# Side-chain swaps in a minibinder against a Zooshikellaceae tail fiber protein

The surface covered by the binder was mainly a pair of strands and a nearby loop on a tail fiber domain-containing protein from Zooshikellaceae. The binder was a 91-residue minibinder. All the complexes here were modeled, so structures and binding outcomes alike are predictions rather than measurements.

Target sequence, possibly one domain of the protein: MTQIKYGRTTLKNLIATVILSSISTLSHAYSHESCKHLTGNEYSECRAKPNFMRFSDAELKTKATRIDNALEKISKLNGVSFEWKNTSAKKKDIGVIAQNVEEVFPELVHSLTVTDPNRVESTFKKVNYAGLVSVLIEAVKELKTENAKLRQQLGL

Starting binder: QKTYVDIEQDEDNPDNYEARVYLVDDDADDPYDDDNREQVKVFRIIKTKARIFAVNVDEDGKPSVGPLIKIMPNDGGTYGDALLAVLQYLQ

Co-folded model of the target and the binder:
């Protein structure tokens, strides 16, 4: 008659502990300082974040020149709101269209080809968004210069 | 070099996929010929009720112990969710 009552709370705690322990174990092999204080799903989500720090030392670069006409060039790009196709969530996002970037900054665009399970080939483009930040830096400086010219012309 | 990705569906669990990433020389005659490509990554897309995971695989083709590559919500996804996981991993 007395069933081994594991206790609904005890079973739930055991399941949660197993899940958290498994995630934590996987994360310990690849820890990041900003993530070390987190556990469970929070740790896993923190570790899955992309690392946007990139090597940029002058010793790794040659023939560096300032981007010219950055404001004109960036004005040919469009920031868009969009939904991802063919996903269950119809997830919304913001960004740029890679083909639009390629027309202006081909060096910021790379392609890859995916073959699906039915052997149908599709080619997709990706954008180096960090490179666009460099263009925006110069575009903002050009805007600042144009603003100063306009203020001077107006006696301000 | 160009990047090619083959996504195959798991025979035992049709909600799961395996992605193989290849580097292929720009002038290769047939990018799908094993002599013309180098496999540089294999990972699996695994769906659970709550999440879609991209994980590394070991030499036996099983999910390996180690960091998860990518986590996304599973909102009842299909191949489109698997494709998005692959593309976001390869960014």

At the start, the binder's first strand ran alongside a target strand, with binder T3, V5 and I7 making backbone hydrogen bonds to target T113 and T115. The binder's helix laid L83, L84 and L87 against a largely nonpolar surface formed by target W84, L112, V114 and F124. Binder D75 and D81 met the target loop at S88.

Each trial was built on and compared with the working design, meaning the best one up to that point. Swaps always refer to binder positions.

## 1. I7P+E8K+L84E

Incorporating I7P+E8K+L84E was predicted to reduce affinity, and the starting binder remained the working design. The variant could not be placed reliably on the target, so its contacts were unknown. In the first strand, I7 had rested on target V114 and bonded to the backbone of T115, while E8 only grazed target P117. In the helix, L84 had covered target W84 and T87.

Proline lacks the amide hydrogen used in strand pairing, and glutamate puts a charge where leucine offered a nonpolar surface. Either could have done harm, but the three swaps were not separated.

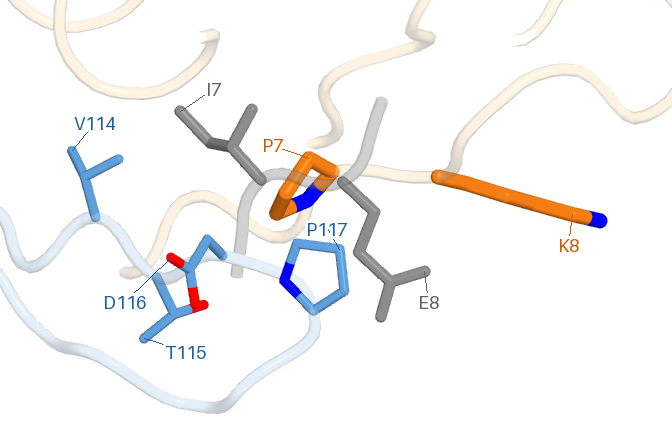
I7P and E8K near target V114, T115, D116 and P117, with old side chains in gray, new ones in orange and target residues in blue. These views use one predicted model apiece and draw its polar contacts as dashes; the text counts only contacts that most of the models share.

## 2. Y79A

The predicted result for Y79A was a neutral change, and it was not kept. The helix tyrosine had lain against target D116 and P117, whereas alanine only brushed D116 and N118.

The binder settled differently. Its T3 gained a hydrogen bond to target H110 and its I7 reached target P117, while its D81 lost the bond to target S88 and its L84 and L87 left target W84 and L112, respectively. Gains and losses may have balanced, leaving the ring dispensable.

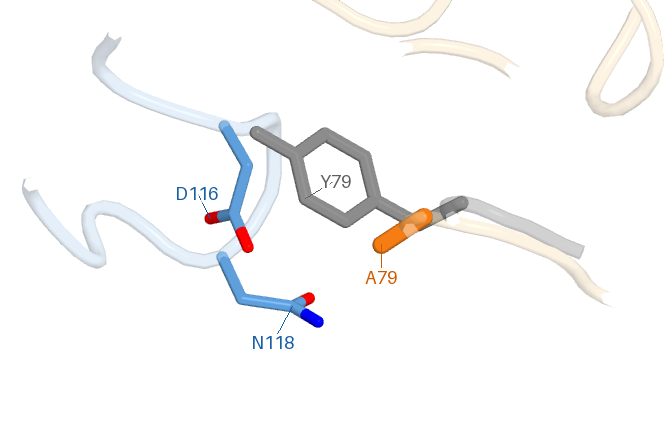
Y79A beside target D116 and N118, with the old binder laid onto the new pose.

## 3. T3I

Modeling of T3I indicated impaired binding to the target, so the swap was dropped. Near the start of the first strand, threonine had touched target L112 and paired with the backbone of T113. The variant had no dependable placement.

Isoleucine might seem a natural partner for a leucine, but it is larger than threonine and has no hydroxyl. This spot may have suited a small polar side chain better.

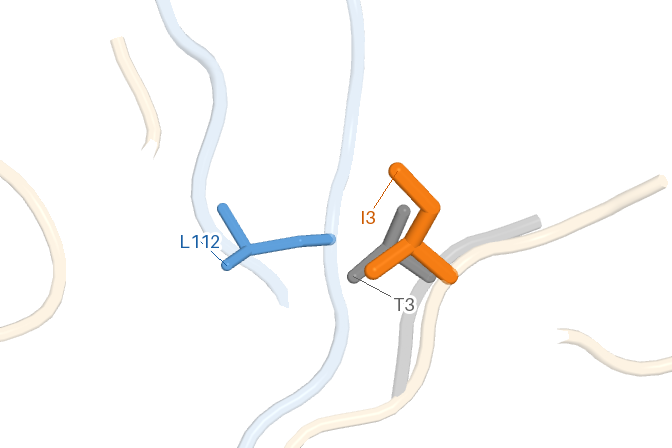
T3I near target L112, with the variant laid onto the earlier design's pose.

## 4. D6A+L83I+L87F

Predicted engagement of the target by the D6A+L83I+L87F variant waned sharply, and the swaps were discarded. Binder D6, in the first strand, had only skimmed target T115. In the helix, L83 had sat against target V114 and F124, and L87 against target L112 and F124.

No trustworthy complex emerged. Reshaping both leucines may have spoiled their fit around target F124, although this trial could not assign the loss to any one swap.

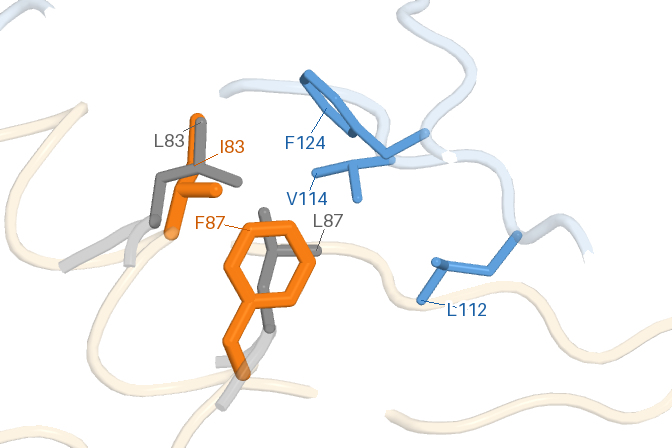
L83I and L87F near target L112, V114 and F124, with the variant laid onto the earlier design's pose.

## 5. L90Y

Incorporating L90Y was expected to reduce affinity, and leucine stayed. This residue, at the end of the helix, had hydrogen-bonded through its backbone to target K126. The variant's position on the target was uncertain. Tyrosine could in principle make the same bond, so its bulkier ring was a plausible but unproven cause.

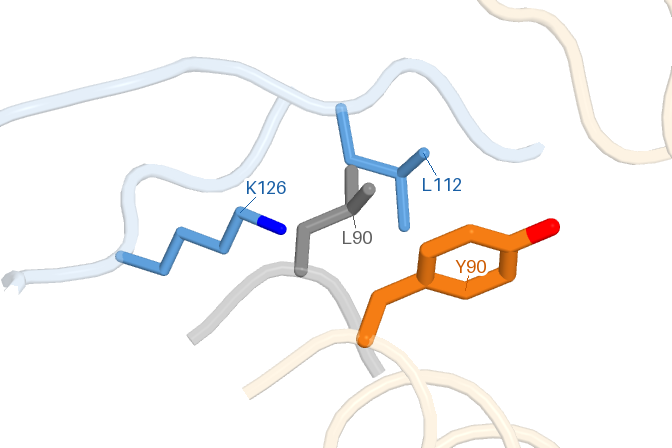
L90Y beside target L112 and K126.

## 6. Y4R+D6E+T78N

The computed result for Y4R+D6E+T78N was an improvement, and this variant became the working design. In the first strand, R4 kept tyrosine's contact with target T113 and added a salt bridge to target E121. Binder E6 grazed target T115, as D6 had. In the loop before the helix, T78 had brushed target N86, but N78 made no lasting contact.

As the binder repositioned, its V5 gained contact with target L112, its L87 lost that contact, and its Y32 stopped resting on target E121. Arginine offers both a long stem for packing and a positive tip for an acidic partner. That made Y4R an attractive explanation, though it was never tested alone.

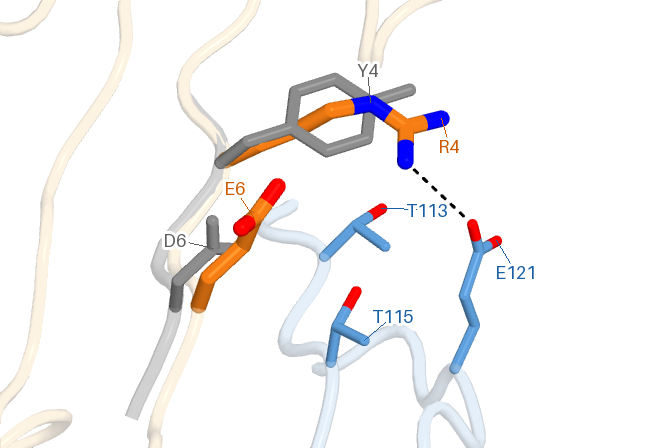
Y4R and D6E with target T113, T115 and E121.

## 7. T3S

Modeling of T3S indicated essentially unaltered binding, and threonine was retained. Serine only lightly touched target L112 and T113, where threonine had rested against L112. The binder moved, and its L90 also lost contact with target L112.

Taken with T3I, this suggested that small size or a hydroxyl mattered more at position 3 than nonpolar contact did.

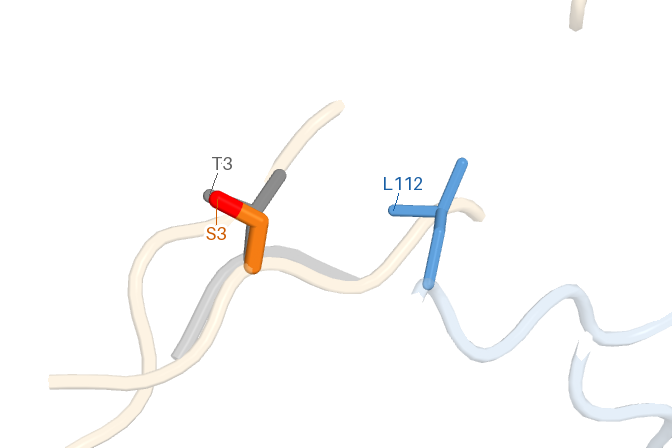
T3S beside target L112, with the old binder laid onto the new pose.

## 8. I71E

Predicted engagement by the I71E variant intensified greatly, making it the new working design. This position, in the binder's sixth strand, had touched target S44 in the starting complex, but by now neither isoleucine nor glutamate held a steady contact. The binder shifted, and its D75 lost both its packing and its backbone hydrogen bond with target S88.

The contacts did not explain the gain. One possibility was that a charged side chain suited this position better once it lay clear of the target.

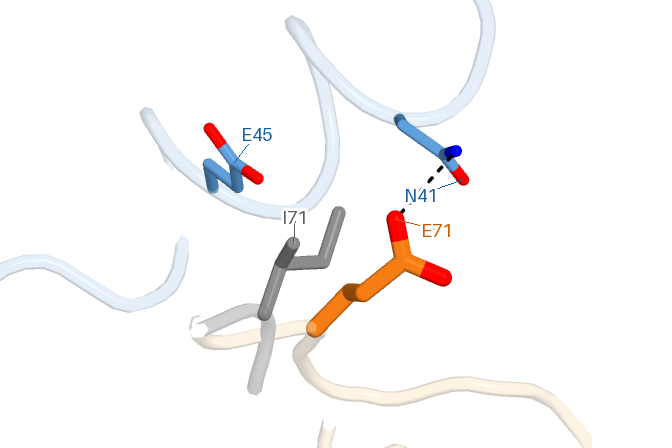
I71E with target N41 and E45, the old binder laid onto the new pose.

## 9. D75Y

Incorporating D75Y was predicted to reduce affinity greatly, and it was not adopted. The loop aspartate had only skimmed target S88 and A89. Tyrosine lay against both and restored the backbone hydrogen bond to S88, but binder V5 lost its contact with target V114.

Extra contact at this loop may have come at the expense of the paired strands, or the lost negative charge may have mattered.

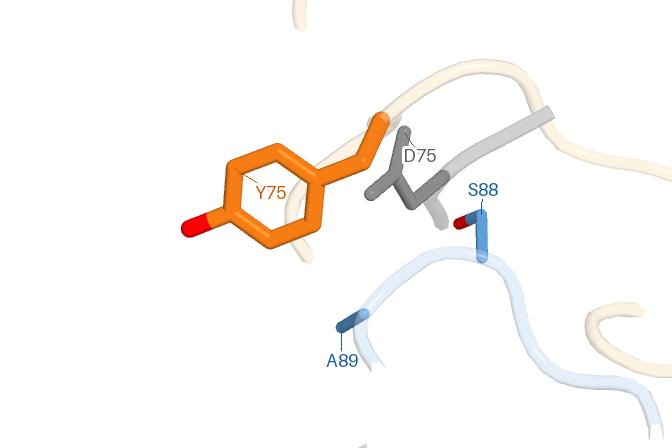
D75Y beside target S88 and A89, with the old binder laid onto the new pose.

## 10. I7V

The predicted result for I7V was a neutral change, so isoleucine stayed. Valine preserved the backbone hydrogen bond with target T115, while its side chain met target P117 instead of V114 as the binder adjusted. Both residues are beta-branched and favor strands, which probably let the pairing survive the loss of a carbon.

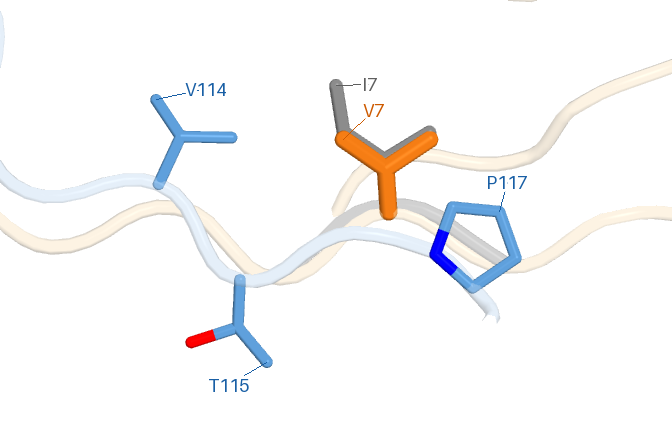
I7V with target V114, T115 and P117, the old binder laid onto the new pose.

## 11. L83I

Modeling of L83I indicated severely impaired binding, and the swap was rejected. Isoleucine touched target V114 and F124 just as leucine had, so the contacts alone did not account for the drop.

Isoleucine branches closer to the backbone and is less comfortable in a helix, so the position probably depended on leucine's particular shape. This swap may therefore also have contributed to the loss in trial 4.

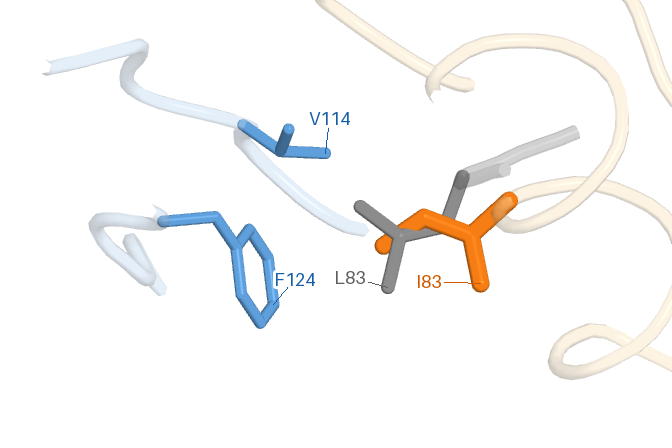
L83I against target V114 and F124.

## 12. R4M+E6W+L83Y

Predicted engagement by the R4M+E6W+L83Y variant waned steeply, leaving the working design as it was. No reliable binding arrangement was found. Methionine could not form the salt bridge that R4 made with target E121, and tryptophan added bulk where E6 had only grazed target T115. Tyrosine put a large ring where L83 had fitted against target V114 and F124.

The loss agreed with a need for leucine at position 83, but any of the three swaps could have contributed.

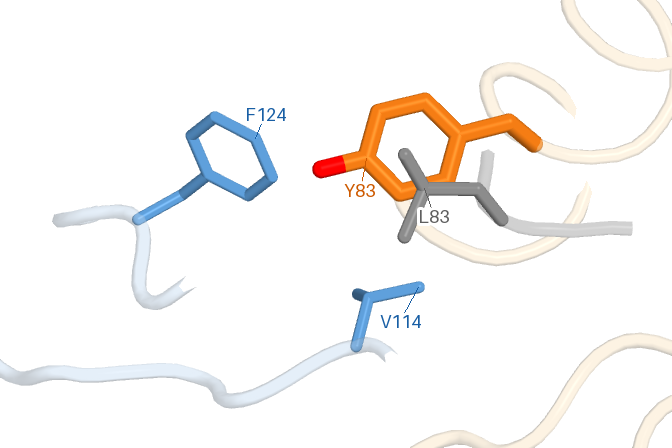
L83Y near target V114 and F124.

## 13. L68V+D75N+D81S

Incorporating L68V+D75N+D81S was expected to reduce affinity greatly, and none of the swaps was kept. The binder moved, and loop residue 68 lost its faint contact with target S44. Binder N75 bonded to the backbone of target N86 and lay against T87 and S88, closer than aspartate had come. In the helix, D81 had hydrogen-bonded to both the side chain and the backbone of target S88, whereas serine merely brushed N86.

Losing that hold on S88 was a plausible cause, though not an isolated one. As with D75Y, removing the charge at position 75 and adding contact there accompanied weaker predicted binding.

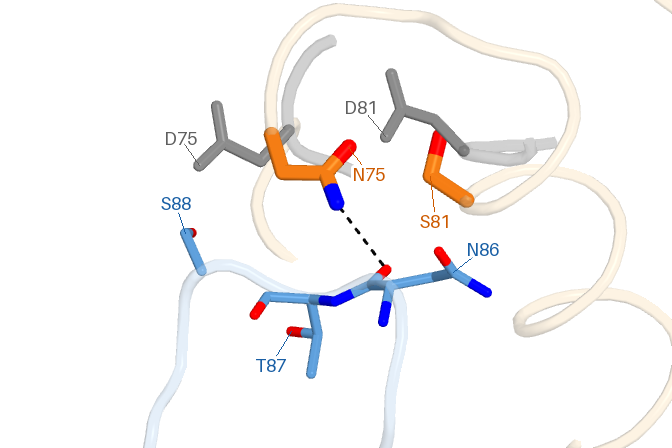
D75N and D81S with target N86, T87 and S88, the old binder laid onto the new pose.

## 14. I46T

The computed result for I46T was an improvement, and it joined the working design. Neither residue at this loop position made steady contact with the target, although the binder's placement changed. Any benefit from the smaller, more polar threonine was presumably indirect.

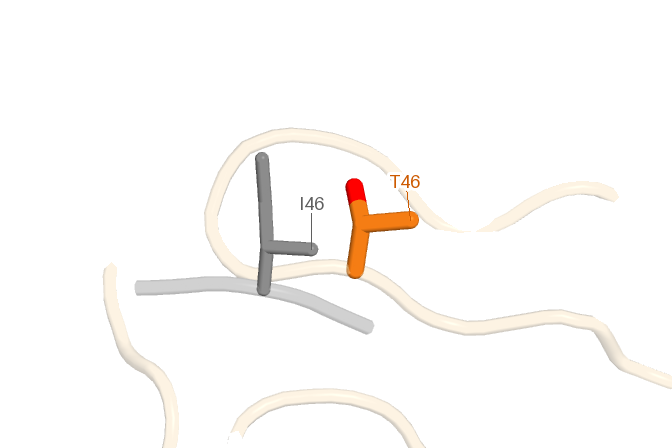
I46T, with no target residue close enough to be drawn.

## 15. K41R

Modeling of K41R indicated about the same binding, and it was not carried forward. This swap in the third strand preserved a positive charge, and neither side chain engaged the target steadily. The binder shifted and its T3 regained a backbone hydrogen bond with target T113, without a clear benefit.

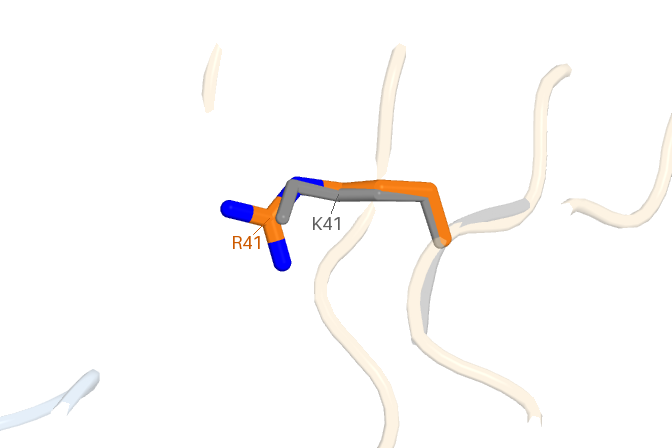
K41R, with the old binder laid onto the new pose and no target residue close enough to be drawn.

## The resulting design

The best design overall came from trial 14 and carried Y4R+D6E+I46T+I71E+T78N. It was predicted to bind far better than the starting binder, with a confidently modeled interface.

Final binder: QKTRVEIEQDEDNPDNYEARVYLVDDDADDPYDDDNREQVKVFRITKTKARIFAVNVDEDGKPSVGPLIKEMPNDGGNYGDALLAVLQYLQ

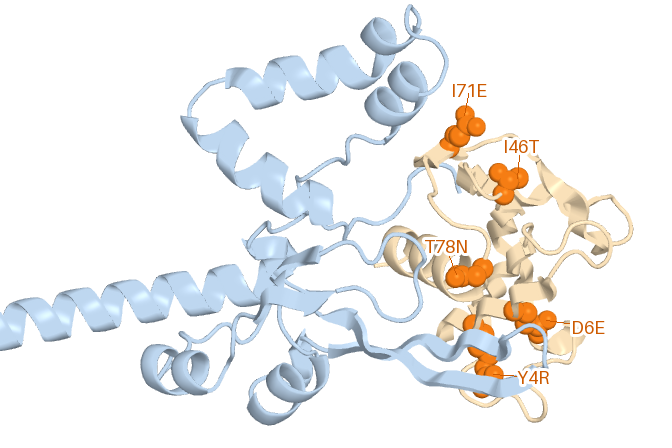
The whole final complex, with the target in pale blue, the binder in pale orange and side chains that differ from the start as orange spheres.

## What the predictions favored

The predictions favored a binder strand paired with target T113 to T115, with nonpolar, beta-branched residues at binder positions 5 and 7. Position 3 accepted threonine or serine but not isoleucine. Arginine at position 4 complemented target E121, although its benefit was seen only alongside other swaps.

On the binder's helix, they favored keeping leucines 83, 84, 87 and 90 against target W84, L112, V114 and F124. The evidence was clearest at positions 83 and 90, which were changed singly. Binder D81 supplied hydrogen bonds to target S88, while Y79 could be trimmed at little predicted cost. Away from direct contact, glutamate at binder position 71 and threonine at 46 were preferred to isoleucine.

The changes to avoid were reshaping the helix leucines, adding bulk at position 75 and, on evidence from combined swaps only, putting proline in the paired strand or removing the D81 carboxylate.